# Nanobody variants against ADP-ribose glycohydrolase OARD1

The target is ADP-ribose glycohydrolase OARD1: MAGSPNEDSEGSRITYVKGDLFACPQTDSLVHCISEDCRMGAGIAVLFKKKFGGVQELLNQQKKSGEVAVLKRDGRYIYYLITKKRASHKPTYENLRKSLEAMKSHCLKNGVTDLSMPRIGCGLDRLQWENVSAIIEEVFEATDIRITVYTL

The starting nanobody, numbered sequentially along its chain: QVQLVESVGGLVQPGDSLRLSCAASGPDVPIRDYAWFRQVPGKEREFVSHIFKNGAGIYADSVEGRFTISRDSAKRTVYLQMNTLAPEDTAAYYCAAATKSGGPWYLPERYDSWGQGTLVTVSS

Folding the sequences together gives this model.
């Protein structure tokens, strides 16, 4: 279980908000995890596909595990962390870290200052949020990028 | 420079448990995170486990579910609880600490302090 919302003691970069991810500020870029095959057939990925489309555009980017695919929508970016080869596989923390590094690089090049995301890698993918949040904190430590995690 | 001293390892039977500890001494600099690595003679040192400063532990696939890393920040000590030991776990175990900039947890280059190693032997 992650720490308390808005608490400064452990995750000063990460703020937690109870609510619908898609109600985040429309200036925030969004983040979730998918497989290389871009199936987006379960979980929150279905909502990303419905809201932003672009499955063929993502496939054309030919991203591998450890990389990030990106759509630009409505003046912001939608980040698709590629953390596993097929939808039925399990991600690894190493590939998640690599994907997060790739996303950070894109953010810095493109002036992204605010990211909103669910508890990525958790649920069906079975990564532990405590580990995922620690990796996010480390990857973004030297940046001013704000990260908001939406929980229900 | 921070000095790390591992506890004495041991000779155990397959299926046994063993707990290693590693205490930091020297300059009172903050330690960000710790790790355990192991080495079989003639092979490269391999990653076993890492503990982040928030207490979360990450493990090599070969030990996941059997080993548990933990830390006590007040005592500047890291622990490795090793359960269900098997002959392939026989190795010299090294604790490591990072006090400065990070890098991938699974790479030895992340860590700027290392213990001398302690031998764990699981009889075959």
């Amino acid at each position: 279980m992650a720490g308390s919302p808005n608490e400064d003691s452990e995750g000063s970069r990460i703020t937690y908000v109870k609510g619908d991810l898609f109600a985040c500020p429309q200036t925030d870029s969004l983040v979730h995890c998918i497989s290389e095959d871009c199936r987006m057939g379960a979980g929150i990925a279905v909502l990303f596909k419905k809201k932003f489309g672009g499955v063929q555009e993502l496939l054309n980017q030919q991203k591998k595990s450890g990389e990030v695919a990106v759509l630009k929508r409505d003046g912001r970016y939608i980040y698709y962390l590629i953390t596993k080869k097929r939808a039925s596989h399990k991600p690894t923390y190493e590939n998640l870290r690599k994907s997060l590094e790739a996303m950070k690089s894109h953010c810095l090049k493109n002036g992204v200052t605010d990211l909103s995301m669910p508890r990525i890698g958790c649920g069906l993918d079975r990564l532990q949020w405590e580990n995922v949040s620690a990796i996010i904190e480390e990857v973004f430590e030297a940046t001013d990028i704000r990260i908001t995690v939406y929980t229900l | 420079q921070v000095q790390l001293v591992e506890s004495v390892g041991g000779l155990v039977q397959p299926g046994d448990s063993l707990r290693l500890s590693c205490a930091a001494s020297g300059p009172d600099v903050p330690i960000r995170d710790y790790a355990w690595f192991r080495q079989v003679p003639g092979k490269e040192r391999e990653f076993v486990s890492h503990i982040f400063k928030n207490g979360a532990g990450i493990y090599a696939d070969s030990v996941e579910g059997r080993f548990t890393i933990s830390r006590d920040s007040a005592k500047r000590t890291v622990y490795l609880q090793m359960n269900t030991l098997a002959p392939e776990d026989t190795a010299a175990y090294y604790c490591a600490a990072a006090t400065k900039s990070g890098g991938p947890w699974y790479l030895p280059e992340r860590y700027d302090s290392w213990g001398q190693g302690t031998l764990v032997t699981v009889s075959s």

All structures and binding outcomes here are computational predictions, and none has been measured.

1. What does Arg32Lys+Lys53Ser+Ala56Gly do to the starting nanobody, where Arg32 in CDR1 forms a salt bridge with target Glu141 and, in CDR2, Lys53 grazes Glu141 and Ala56 packs against target Glu130 and Asn131? Predicted binding is stronger, and this variant becomes the template for further substitutions. Lys32 keeps the bridge, Ser53 makes no lasting contact, and Gly56 only brushes its neighbours. Binder Phe52 gains packing on Asn131, and binder Ser101 a hydrogen bond to Glu141. Smaller side chains may let the loops settle closer, though no single substitution can be credited.

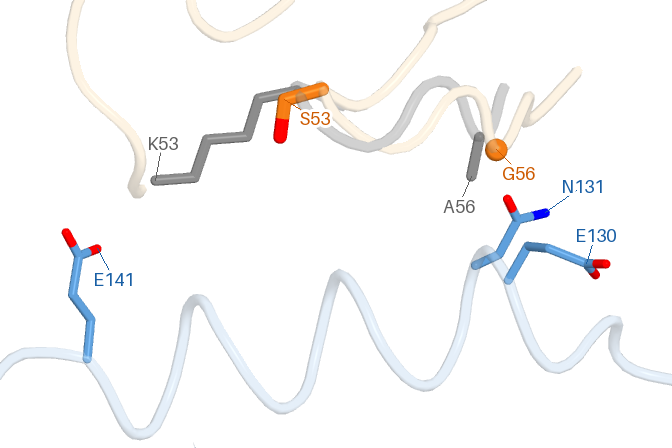
Ala56Gly and Lys53Ser with target Glu130, Asn131 and Glu141, showing old side chains in gray, new ones in orange and target residues in blue. Dashes in these pictures mark polar contacts in a single prediction; only those that persist from model to model count as bonds in the text.

2. Binder Lys32 pairs with target Glu141, Asp33 lies near the like charge of target Glu138, and Ser53 has no steady partner. How does Lys32Tyr+Asp33Asn+Ser53Lys fare? Predicted binding is about the same, so the template stays. Tyr32 hydrogen-bonds to Glu141, Asn33 hydrogen-bonds to Glu138, and Lys53 grazes target Asp8. Relief from repulsion may offset the lost salt bridge.

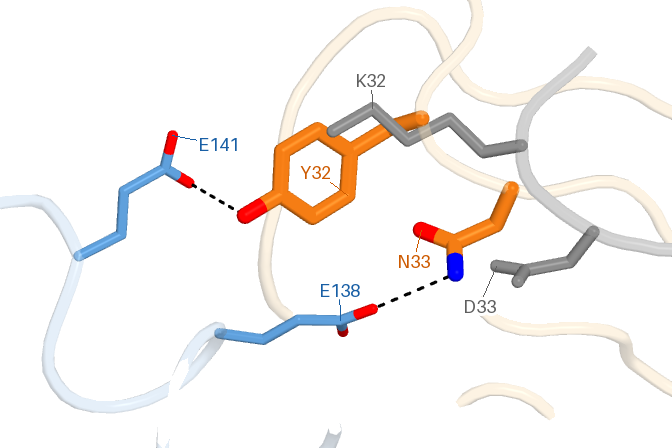
Lys32Tyr and Asp33Asn with target Glu138 and Glu141.

3. What follows from Ile58Asn, at a CDR2 residue that packs against target Tyr93 and Asn131? Predicted binding is far weaker, and no reliable pose emerges. A polar amide probably cannot replace the nonpolar surface that isoleucine lays against the tyrosine ring.

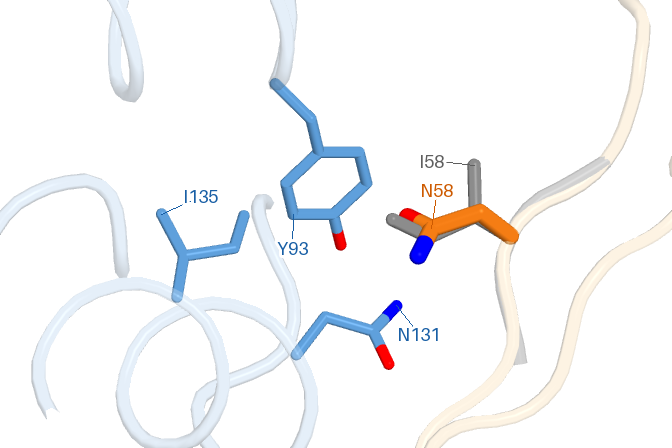
Ile58Asn overlaid on the template's pose, with target Tyr93, Asn131 and Ile135.

4. Binder Asp28 in CDR1 makes no lasting contact with the target. What is the effect of Asp28Asn? There is little change in predicted binding, and the template is kept. Asn28 also finds no partner, so this charge seems unimportant. Binder Phe52 loses its packing on target Ile135, at no evident cost.

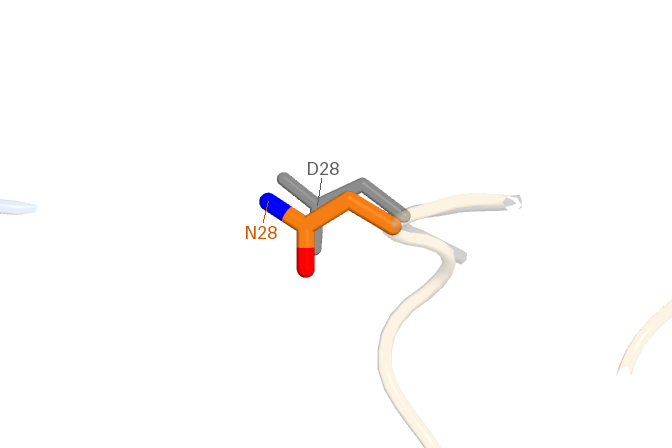
Asp28Asn, with the template overlaid on the variant's pose and no target residue near enough to draw.

5. How does Gly56Ser turn out, where the binder's glycine lightly touches target Glu130 and Asn131? Predicted binding is weaker. Yet Ser56 packs on Glu130 and hydrogen-bonds to Asn131, so the contacts do not explain the loss. The loop may prefer glycine's small size or backbone freedom.

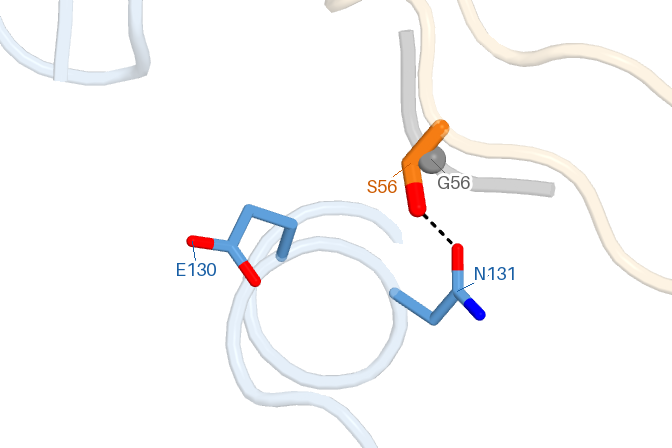
Gly56Ser with target Glu130 and Asn131.

6. Binder Phe52 in CDR2 rests on target Asn131, Ala134 and Ile135. What happens with Phe52Gly? The variant has far weaker predicted binding and cannot be placed with confidence. Removing the ring probably leaves a gap over the nonpolar face of this target helix.

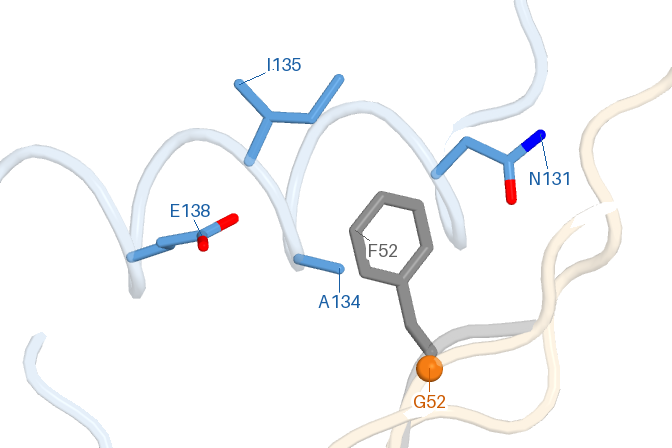
Phe52Gly overlaid on the template's pose, with target Asn131, Ala134, Ile135 and Glu138.

7. In CDR3, Tyr106 both packs against and hydrogen-bonds to target Glu94. What does Tyr106Arg bring? Predicted binding becomes far weaker. Although its charge complements glutamate, Arg106 makes no steady contact, and binder Arg110 loses its salt bridge with target Glu138. The ring's packing may help hold the whole loop in position.

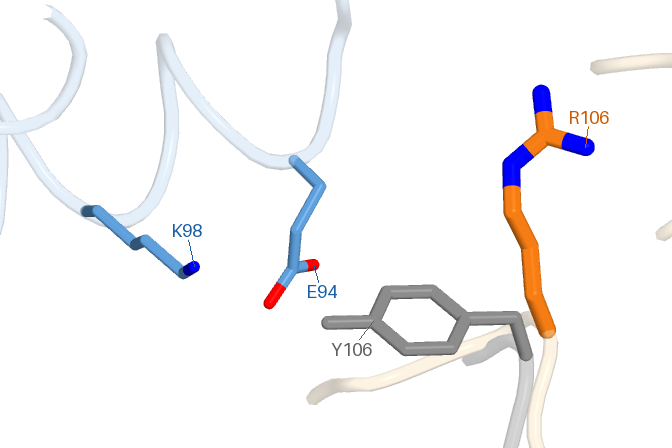
Tyr106Arg with target Glu94 and Lys98.

8. What comes of Phe52Leu+Asn54Tyr+Arg110Asn, given that binder Phe52 covers target Asn131, Ala134 and Ile135, Asn54 hydrogen-bonds to the backbone of target Glu130, and Arg110 pairs with target Glu138? Predicted binding is far weaker, with no dependable pose. A ring, a small hydrogen-bonding amide and a positive charge are replaced together, so any of them could be responsible.

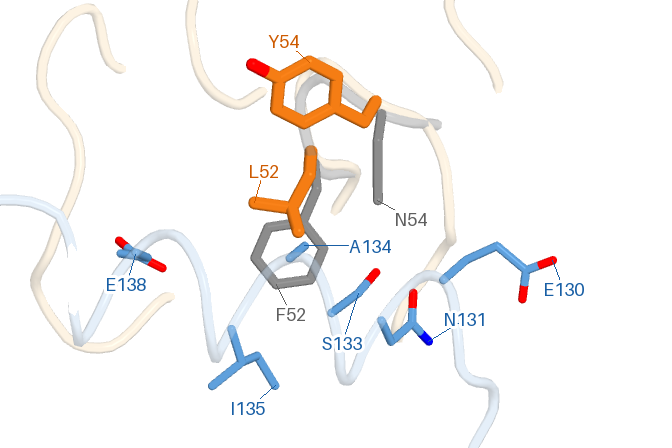
Phe52Leu and Asn54Tyr overlaid on the template's pose, with target Glu130, Asn131, Ser133, Ala134, Ile135 and Glu138.

9. Binder Phe52 lies against the target helix, while in CDR3 Ser101 packs on target Glu138 and hydrogen-bonds to Glu141, and Gly103 grazes target Arg97 and Glu138. How does Phe52Ile+Ser101Asp+Gly103Leu compare? Its predicted binding is far weaker, and its placement is uncertain. Aspartate beside two glutamates could be repelled, leucine could crowd the loop, and isoleucine may fit less well than a flat ring.

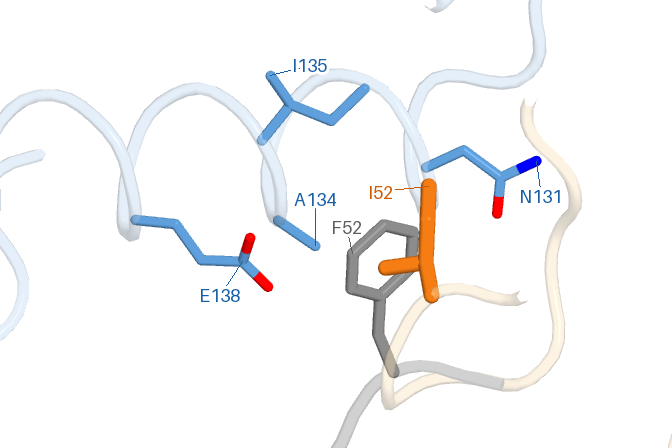
Phe52Ile with target Asn131, Ala134, Ile135 and Glu138.

10. What about Phe52Leu+Ile58Leu+Gly103Ala, where binder Phe52 and Ile58 pack around target Asn131 and Gly103 skims target Arg97 and Glu138? Far weaker binding is predicted, without a trustworthy pose. All three replacements are nonpolar, which suggests that shape matters as well as hydrophobicity, though their effects cannot be separated.

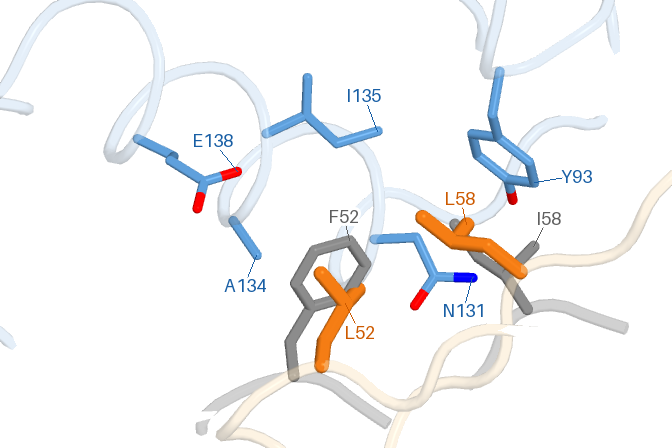
Phe52Leu and Ile58Leu with target Tyr93, Asn131, Ala134, Ile135 and Glu138.

11. Binder Trp105 in CDR3 spans target Tyr93, Glu94, Arg97 and Ile135, Phe52 also packs on Ile135, and Gly56 brushes target Glu130 and Asn131. What does Phe52Tyr+Gly56Tyr+Trp105Gln do? Predicted binding is far weaker, and no convincing complex forms in the model. Losing tryptophan's broad surface and adding bulk at position 56 are both plausible causes, and the added hydroxyl at 52 cannot be judged separately.

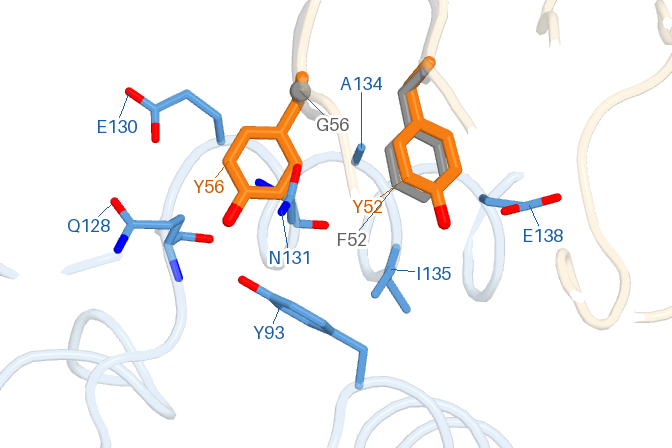
Phe52Tyr and Gly56Tyr overlaid on the template's pose, with target Tyr93, Gln128, Glu130, Asn131, Ala134, Ile135 and Glu138.

12. What results from Tyr106Phe, at the binder residue that packs on and hydrogen-bonds to target Glu94? Predicted binding is essentially unchanged, and the template remains. Phe106 keeps the packing without the hydrogen bond. Taken with the arginine variant, this suggests that the ring matters more than its hydroxyl.

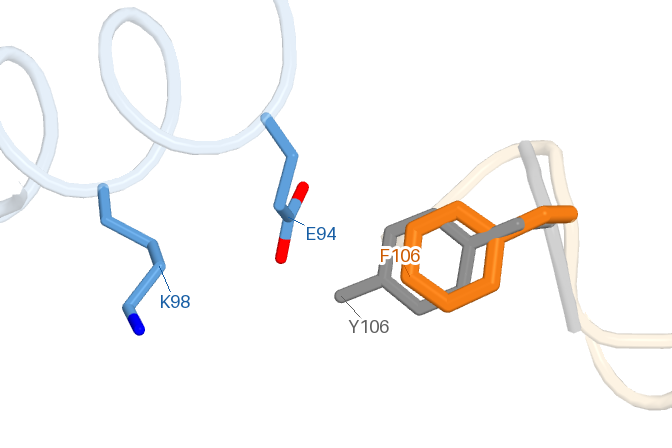
Tyr106Phe with target Glu94 and Lys98.

13. Binder Asp28 has no steady partner, Lys32 pairs with target Glu141, and Gly56 grazes target Glu130 and Asn131. How does Asp28Asn+Lys32Arg+Gly56Ala fare? Predicted binding is far weaker, and the pose is unresolved. The contacts do not account for so large a drop, since Asp28Asn alone is neutral and the other two substitutions restore starting residues. A preference for glycine at 56 may contribute.

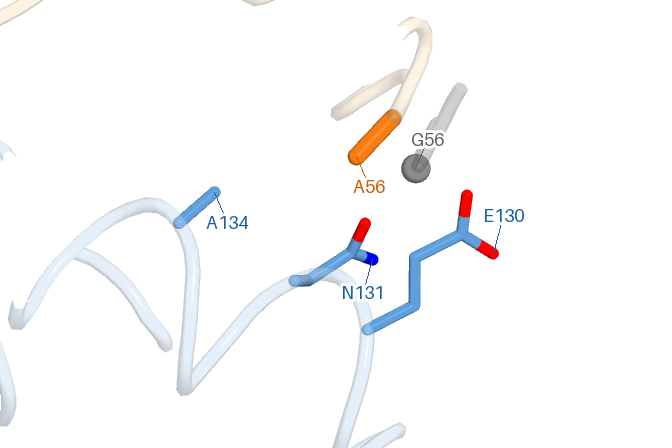
Gly56Ala with target Glu130, Asn131 and Ala134.

14. What is the effect of Pro104Ile, where the CDR3 proline packs against target Arg97? The variant is weaker in predicted binding. Ile104 makes only glancing contact with Arg97 and target Glu94. Proline's compact ring probably fits better, and its rigidity may help position neighbouring binder Trp105.

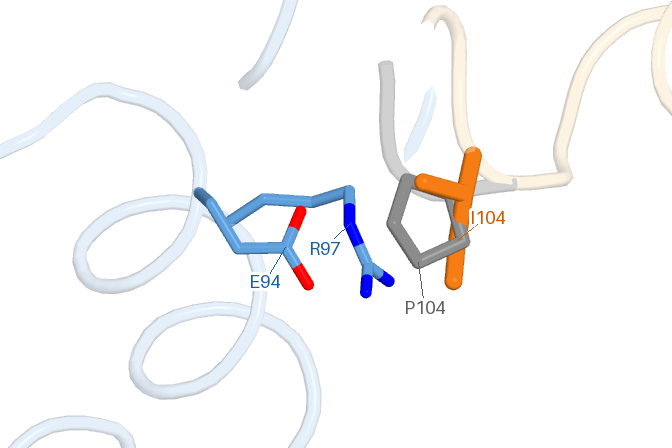
Pro104Ile with target Glu94 and Arg97.

15. Binder Asp33 sits close to target Glu138, which is also negative. What follows from Asp33Ser? Predicted binding is stronger, and this variant becomes the template. Ser33 makes no steady contact, so the gain probably comes from removing repulsion. Asn33 also removed that charge in variant 2, where the accompanying substitutions may have masked a benefit.

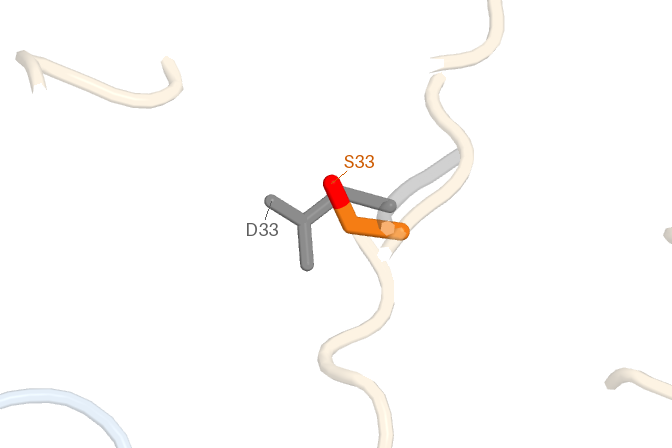
Asp33Ser, with no target residue near enough to draw.

16. How does Asn54Phe+Gly55Tyr+Tyr106Gln turn out, when binder Asn54 hydrogen-bonds to the backbone of target Glu130, Gly55 grazes that residue, and Tyr106 packs on and hydrogen-bonds to target Glu94? Predicted binding is far weaker, with no credible pose. Two large rings may crowd the CDR2 turn, while the substitutions also remove Asn54's amide and the ring at 106.

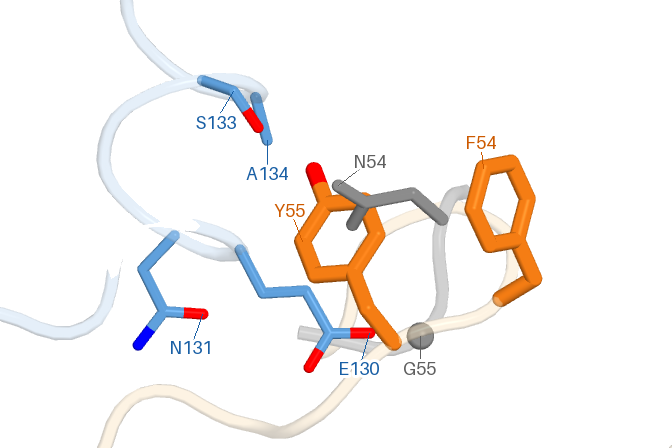
Asn54Phe and Gly55Tyr overlaid on the template's pose, with target Glu130, Asn131, Ser133 and Ala134.

17. Binder Gly55 lightly touches target Glu130, Gly102 lightly touches target Glu138, and Arg110 forms a salt bridge with Glu138. What does Gly55Phe+Gly102Asp+Arg110Lys do? It gives far weaker predicted binding and no reliable placement. Bulk at 55, a negative charge near Glu138 and lysine's different reach could each contribute.

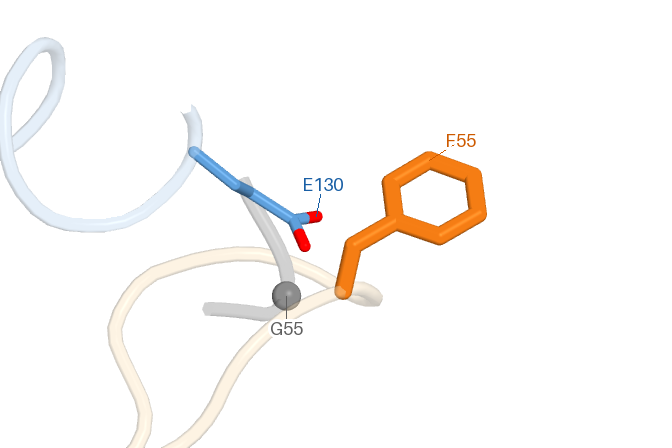
Gly55Phe overlaid on the template's pose, with target Glu130.

18. What happens with Gly57Met+Ser101Leu+Arg110Leu, where binder Gly57 hydrogen-bonds through its backbone to target Asn131, Ser101 packs on target Glu138 and hydrogen-bonds to Glu141, and Arg110 pairs with Glu138? Predicted binding is far weaker. Met57 keeps the backbone bond, but Leu101 only grazes Glu141 and Leu110 has no steady partner. Binder Gly103 gains a backbone hydrogen bond to target Arg97, while Tyr106 loses its hydrogen bond to target Glu94. The likeliest cause is that leucines cannot satisfy the two glutamates.

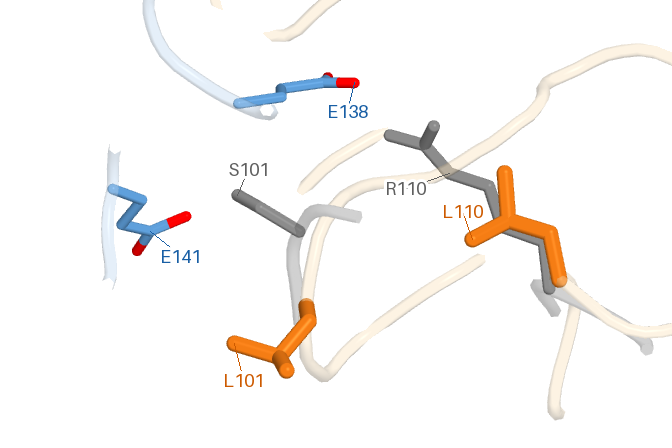
Ser101Leu and Arg110Leu with target Glu138 and Glu141.

The best design is variant 15, which carries Arg32Lys+Asp33Ser+Lys53Ser+Ala56Gly relative to the start. Its predicted binding is far stronger than the starting nanobody's, and its modelled interface is moderately confident.

Its sequence is: QVQLVESVGGLVQPGDSLRLSCAASGPDVPIKSYAWFRQVPGKEREFVSHIFSNGGGIYADSVEGRFTISRDSAKRTVYLQMNTLAPEDTAAYYCAAATKSGGPWYLPERYDSWGQGTLVTVSS

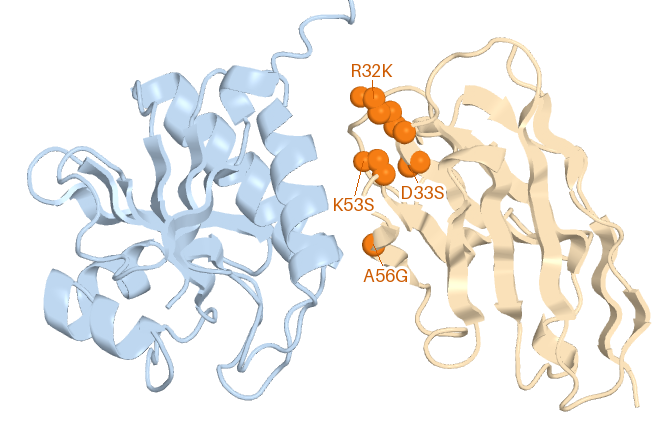
The final complex, with the target in pale blue, the binder in pale orange and side chains that differ from the start as orange spheres.

Against this helical site, the predictions favor closely fitting nonpolar side chains: Phe52 on target Ala134, Ile135 and Glu138, Ile58 on target Tyr93 and Asn131, Pro104 on target Arg97, and tyrosine or phenylalanine at 106 on target Glu94. Binder Trp105 reaches across both helices, although it is never substituted alone.

Around this packing, the predictions favor positive or hydrogen-bonding partners for the target's glutamates: Lys32 and Ser101 for Glu141, and Arg110 for Glu138. Binder Asn54 hydrogen-bonds to the backbone of target Glu130, and the backbone of Gly57 to target Asn131. The evidence for these polar positions comes only from modelled contacts and combined substitutions. Position 33 does best with neutral serine, and position 56 with glycine.

The predictions argue against negative charge near target Glu138, loss of the ring at binder position 52 or 106, a polar replacement for Ile58 and, less certainly, added bulk in the glycine-rich turns of CDR2 and CDR3.